Q: The target is an ASCH domain-containing protein, with the sequence MPKRIWFKPDCIKWIREGIKTTTFRNTKRNGVYDVAKGSWFNATPIGLRLKLTPTNLMSGENVINKHYEIEGQFKSPQEFRGWLEKVGLELPTAGWLNEIKVLTRGE

The starting binder is a minibinder of 84 residues: QFYLSISEMIERQYKKLMAFAKEVLRLAERVGSKELVREVKDIMERIDRVYRKNGKTESMLYKFFDLFSELEDIYDEIEKIMNQ

Folding the sequences together gives this model.
Amino acid sequence: MPKRIWFKPDCIKWIREGIKTTTFRNTKRNGVYDVAKGSWFNATPIGLRLKLTPTNLMSGENVINKHYEIEGQFKSPQEFRGWLEKVGLELPTAGWLNEIKVLTRGE
Amino acid sequence: QFYLSISEMIERQYKKLMAFAKEVLRLAERVGSKELVREVKDIMERIDRVYRKNGKTESMLYKFFDLFSELEDIYDEIEKIMNQ
């Protein structure tokens, strides 16, 4: 059974649209993951299945400055930083950029 | 109203997540991996830091989800060791 992974609703939309092709996490994410909603102890898959492949260890600042276009629908590092503030997320200081391949879209 | 508040959801998830982390810690100790023990303890400290922040927000739940995924990976590694 695939492991589960969670994304903010905006990120789910961007993944389905092919805009978001990476996710930045503290650790390597390697293999097949089902995107879920709800709590981790009561998770419900949404039908979106991803293959994740770690690519690079890098700083969160580097992700914002150089990879904003593939982390979401952002036109600049400033837009990405503003979105992070708005939704209350902090990127890890250092972590792994993981490539996203959509296996099942779950429309 | 049937829905839990964000604060109640954070409290519930914190308690369950820390309980799972303690179980994974016990298993890491049982297989004798000092590295996995250190990794679980680091995750437990990060769970506590998320929980102790002022202002309970929905984004804290996503941090808990990510920390759960890290614990799941450690649990899987322990199972590989036990099945060698």
């Amino acid at each position: 059974m695939p492991k589960r992974i969670w994304f903010k609703p905006d990120c789910i939309k961007w993944i389905r649209e092919g805009i978001k092709t990476t996710t930045f996490r503290n650790t390597k994410r390697n293999g097949v993951y089902d995107v879920a909603k709800g709590s981790w102890f009561n998770a419900t898959p949404i039908g979106l299945r991803l293959k994740l492949t770690p690519t690079n260890l890098m700083s969160g600042e580097n992700v914002i400055n150089k990879h904003y276009e593939i982390e979401g629908q952002f036109k600049s590092p400033q837009e990405f930083r503003g979105w992070l503030e708005k939704v209350g997320l902090e990127l890890p200081t250092a972590g792994w950029l993981n490539e996203i391949k959509v296996l099942t879209r779950g429309e | 109203q049937f829905y839990l508040s964000i604060s109640e959801m954070i409290e519930r998830q914190y308690k369950k997540l820390m309980a799972f982390a303690k179980e994974v810690l016990r298993l890491a100790e049982r297989v004798g991996s000092k590295e996995l023990v250190r990794e679980v303890k680091d995750i437990m400290e990060r769970i506590d830091r998320v929980y102790r922040k002022n202002g309970k927000t929905e984004s804290m739940l996503y941090k808990f989800f990510d920390l759960f995924s890290e614990l799941e990976d450690i649990y899987d590694e322990i199972e590989k060791i036990m099945n060698q």

Where do they meet?

A: The binder's third helix lies along the target's Arg4 to Lys8, with its acidic residues facing target Lys3, Arg4, Arg25 and Arg29. Its first helix rests on target Trp40 and Phe41. All structures and binding outcomes here are computed, not measured. Each trial alters the working design, the best binder so far.

Q: The first trial puts histidine in place of Phe2, glutamine in place of Lys63, proline in place of Phe65 and glutamate in place of Asp66. Which way does binding change?

A: Predicted binding deteriorates sharply, with no reliable pose. Phe65 packs on target Trp6, Ser39 and Trp40, and proline there may distort the third helix, though the other replacements could contribute.

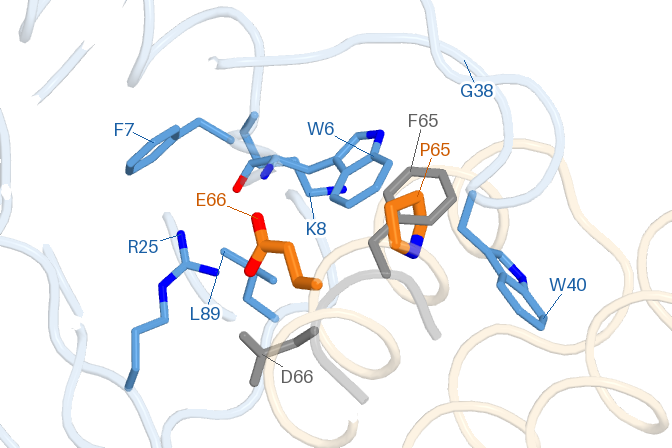
Glutamate at 66 and proline at 65 near target Trp6, Arg25 and Trp40, with old side chains gray, new ones orange and target residues blue. Only one of the repeated predictions is pictured each time, with dashes for its possible hydrogen bonds; only those that persist from model to model count as bonds in the text.

Q: In which direction does lysine in place of Glu39 push binding?

A: Upward, in the prediction, and it joins the working design. Neither side chain at this second-helix position steadily touches the target, so contacts don't explain the gain.

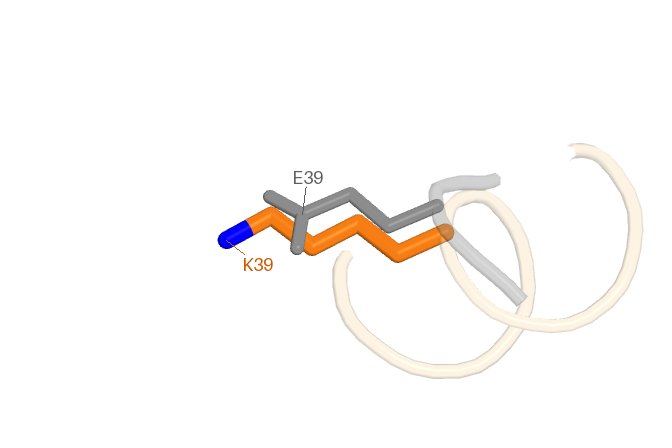
Lysine in place of Glu39, with no target residue close enough to draw.

Q: Does glutamine in place of Glu70 make the association less stable?

A: Yes, far less in the model, which finds no convincing pose. Glu70 rests against target Thr27. Glutamine is similar in size but neutral, suggesting that negative charge matters beside this basic loop.

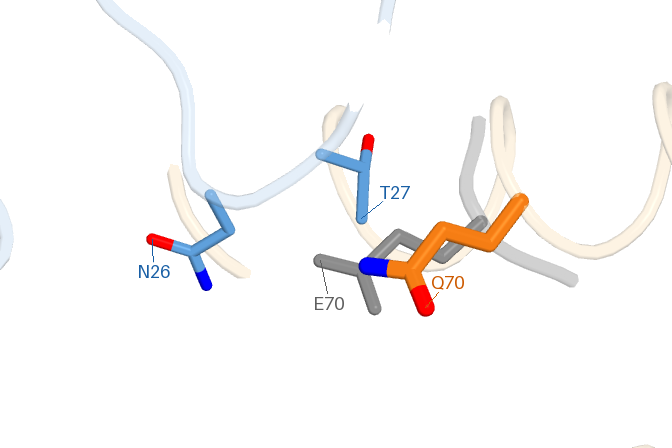
Glutamine in place of Glu70, near target Asn26 and Thr27.

Q: Would histidine in place of Tyr62, glutamine in place of Phe65, leucine in place of Phe68 and aspartate in place of Glu72 bind better or worse?

A: Much worse, by prediction, and the pose is uncertain. All three original rings pack on target Trp6, while Glu72 pairs with target Arg4. Shrinking so much of the third helix's face may cost packing, but no single cause is isolated.

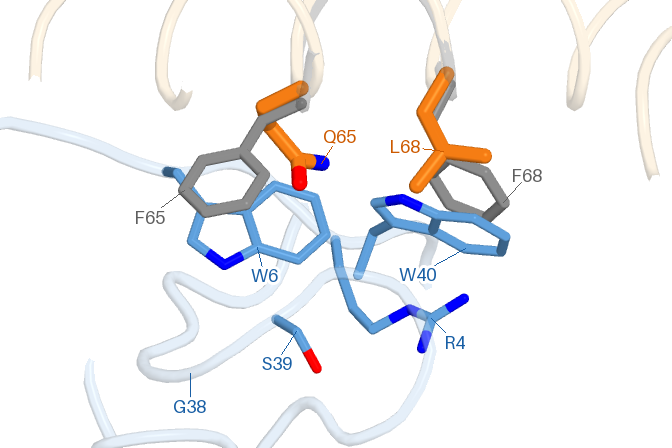
Glutamine at 65 and leucine at 68, overlaid on the earlier pose near target Arg4, Trp6 and Trp40.

Q: What would you expect from glutamate in place of Lys16, tryptophan in place of Leu17, methionine in place of Phe65 and proline in place of Glu72?

A: Probably much weaker binding, with no dependable pose. Lys16, Leu17 and Phe65 all touch target Trp40, so its surroundings change together. Proline also removes the charge facing target Arg4 and may bend the helix.

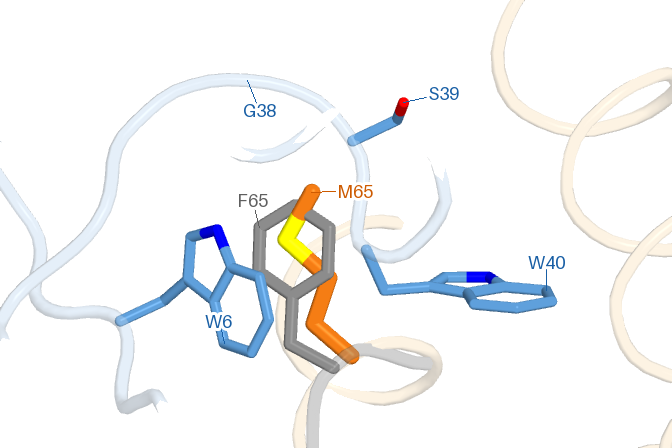
Methionine at 65, overlaid on the earlier pose near target Trp6 and Trp40.

Q: Which way does binding move with just arginine in place of Lys16?

A: Steeply down in the prediction, leaving the pose unresolved. Lys16, on the first helix, lies against target Trp40 and Phe41. Arginine keeps the charge, so its broader tip may fit these rings poorly.

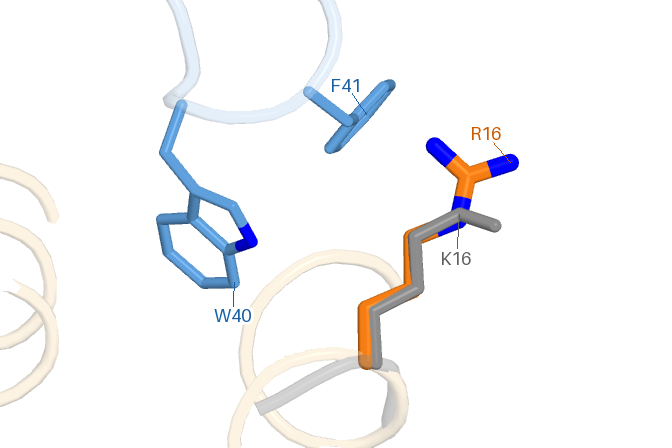
Arginine in place of Lys16, near target Trp40 and Phe41.

Q: Where does alanine in place of Lys53 push binding?

A: Far downward, as modelled, with no trustworthy pose. Lys53 reaches from a binder loop to form a salt bridge with target Glu90. Alanine cannot, which may explain the loss.

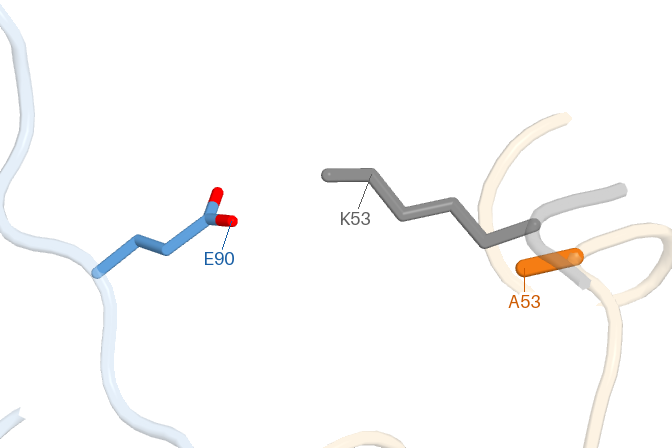
Alanine in place of Lys53, near target Glu90.

Q: Does asparagine in place of Asp66 destabilize the association?

A: Yes, greatly in the prediction, and the binder finds no clear placement. Asp66 forms salt bridges with target Arg25 and Arg29. Asparagine has nearly the same shape without the charge, so attraction to those arginines appears important.

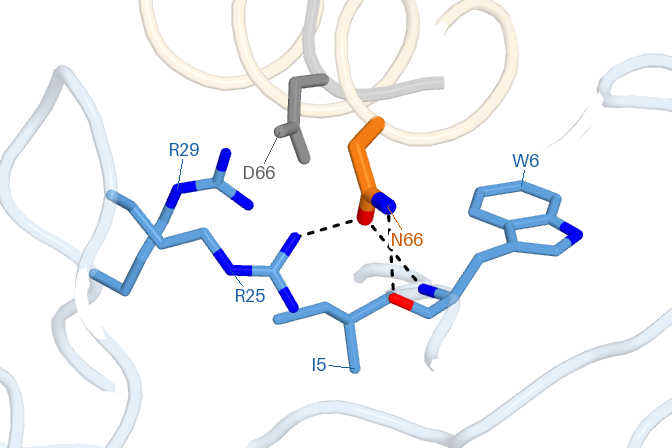
Asparagine in place of Asp66, near target Arg25 and Arg29.

Q: Is binding better or worse with lysine in place of Arg12, aspartate in place of Lys63, leucine in place of Phe68 and lysine in place of Glu72?

A: Predicted binding is far worse, without a credible pose. Lysine at 72 would face target Lys3 and Arg4, plausibly turning attraction into repulsion. Arg12's packing on target Phe41 and Phe68's on target Arg4, Trp6 and Trp40 are also at stake.

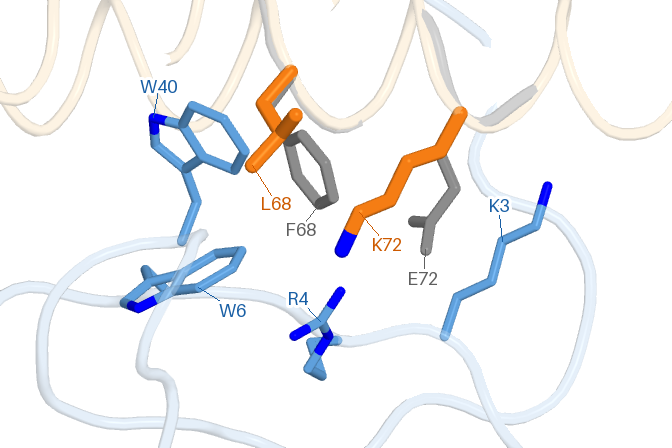
Leucine at 68 and lysine at 72, overlaid on the earlier pose near target Lys3, Arg4, Trp6 and Trp40.

Q: What do you expect asparagine in place of Phe65 to do?

A: Probably strengthen binding a great deal, and it enters the working design. Asparagine still packs on target Trp6, Ser39 and Trp40, and adds hydrogen bonds to the backbone of target Gly38 and Trp40. Its short amide seems to satisfy backbone groups that a phenyl ring cannot, outweighing binder Tyr62's lost packing on target Trp6.

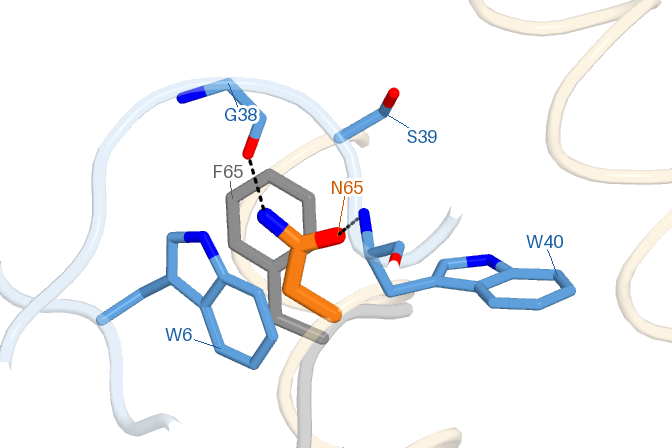
Asparagine in place of Phe65, near target Trp6, Gly38, Ser39 and Trp40.

Q: Which way does binding go with leucine in place of Arg46, asparagine in place of Ser59, tryptophan in place of Asp66 and tyrosine in place of Phe68?

A: It deteriorates markedly in the model. Asn59 adds a hydrogen bond to target Gly88's backbone and Tyr68 one to target Arg4, but Leu46 only grazes target Asn26. Trp66 packs on target Phe24, Arg25 and Pro92 while giving up both salt bridges. The new contacts may not repay that lost charge.

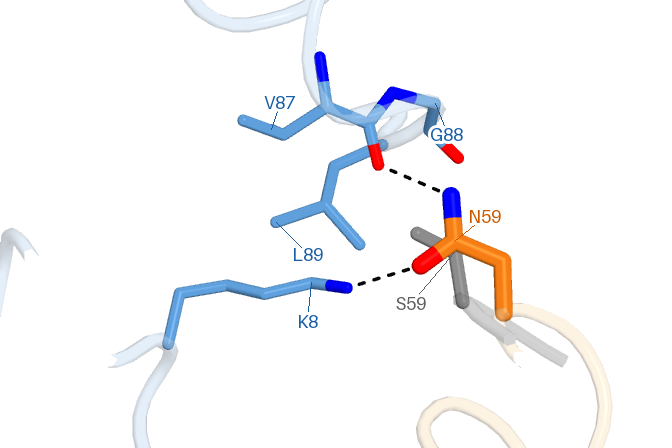
Asparagine in place of Ser59, near target Lys8, Val87 and Gly88.

Q: In which direction do glutamine in place of Arg46, alanine in place of Ser59, glutamine in place of Phe68 and arginine in place of Glu70 push binding?

A: Strongly downward, by prediction, with the pose in doubt. Alanine lacks the hydroxyl Ser59 offers target Lys8 and Val87, position 68 loses its ring against target Trp40, and position 70 turns positive beside a basic loop. Any of these could contribute.

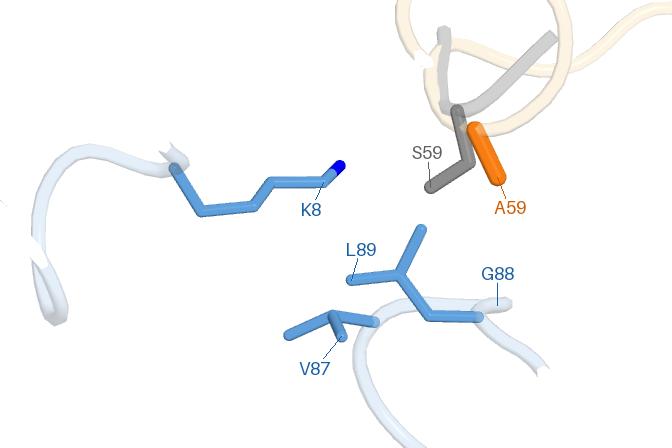
Alanine at 59, overlaid on the earlier pose near target Lys8, Val87 and Gly88.

Q: Do serine in place of Phe20, valine in place of Arg46, leucine in place of Lys53 and glutamate in place of Asp66 make the association less stable?

A: Yes, the computed loss is large. Glu66 keeps both salt bridges, but positions 20, 46 and 53 lose touch with the target, and binder Lys16 and Leu17 come off target Trp40. Keeping the charge at 66 seems insufficient when packing elsewhere loosens.

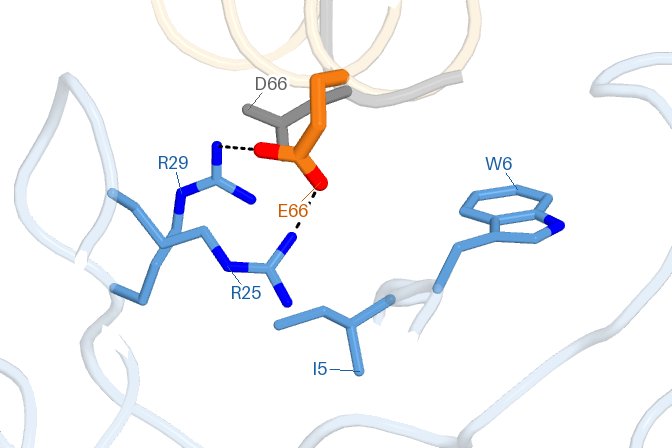
Glutamate in place of Asp66, near target Arg25 and Arg29.

Q: Would tryptophan in place of Leu17, methionine in place of Asn65, leucine in place of Ser69 and asparagine in place of Glu70 bind better or worse?

A: Far worse in the prediction, with no settled pose. Methionine cannot make Asn65's side-chain hydrogen bonds, position 70 loses its charge, and bulkier residues at 17 and 69 may crowd target Trp40 and Arg4. Their effects cannot be separated.

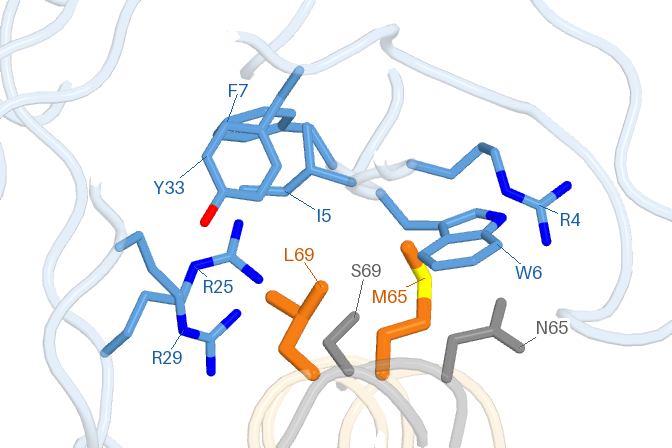
Methionine at 65 and leucine at 69, overlaid on the earlier pose near target Arg4, Trp6 and Arg29.

Q: What would you expect from histidine in place of Phe2, asparagine in place of Gln13, proline in place of Asn54 and arginine in place of Leu67?

A: Probably stronger binding, and all four join the working design. Asn13 trades packing on target Ser39 for a hydrogen bond to target Trp40. Arg67 reaches target Asn26, hydrogen bonding where leucine made no steady contact, while binder Glu70 loses its bond there. His2 and Pro54 sit in loops without steady target contact. The new bonds may help, but no replacement can claim the credit alone.

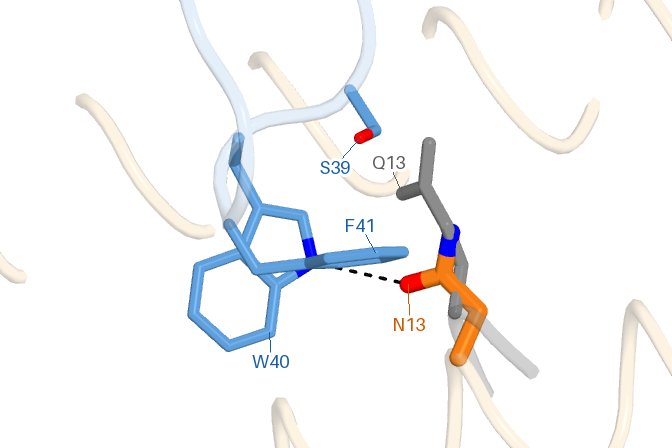
Asparagine in place of Gln13, near target Ser39, Trp40 and Phe41.

Q: Which way does binding change with leucine in place of Asn65?

A: Predicted binding falls sharply. Leucine packs on the same target residues but loses the bonds to the backbone of target Gly38 and Trp40, and binder Asn13, Lys16 and Leu17 lose their hold on that tryptophan. As the two side chains are similar in size, hydrogen bonding is the likely difference.

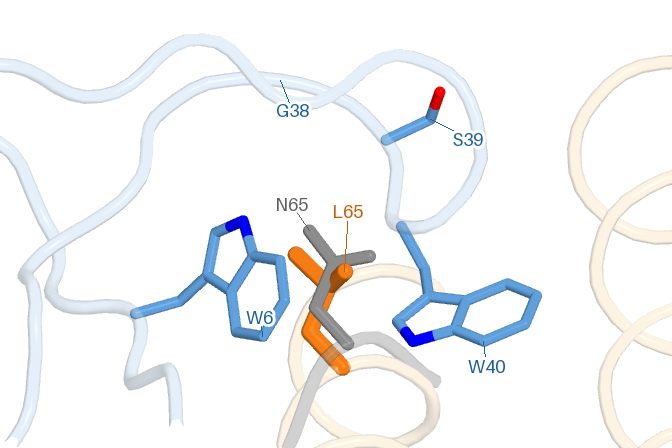
Leucine in place of Asn65, near target Trp6, Gly38, Ser39 and Trp40.

Q: Which design is best overall?

A: The one carrying His2, Asn13, Lys39, Pro54, Asn65 and Arg67, which has a confidently modelled interface and is predicted to bind far better than the start: QHYLSISEMIERNYKKLMAFAKEVLRLAERVGSKELVRKVKDIMERIDRVYRKPGKTESMLYKFNDRFSELEDIYDEIEKIMNQ

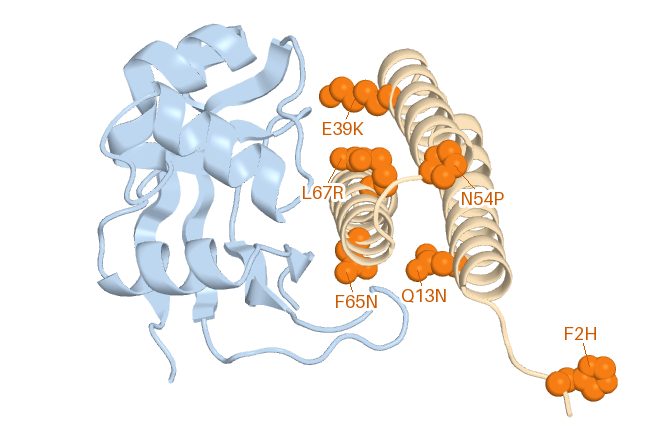
The final complex, with the target pale blue, the binder pale orange and side chains that differ from the start as orange spheres.

Q: What does this target want from a binder?

A: The predictions favor a helix with an acidic face: binder Asp66 and Glu70 toward target Arg25 and Arg29, and Glu72 and Asp73 toward target Lys3 and Arg4. They favor asparagine at 65, bonding to the target's backbone, and lysine at 16 against target Trp40 and Phe41. Binder Leu17, Tyr62 and Phe68 supply packing around the target's tryptophans, while Asn13, Ser59, Arg67 and Ser69 add hydrogen bonds, though none of these is tested alone. Lys39 and Lys53 are also favored, despite lying outside the final interface.

The predictions argue against neutralizing 66 or 70, a hydrophobic residue at 65, or arginine at 16. Proline in the third helix and positive charge at 70 or 72 also look risky, although they appear only alongside other replacements.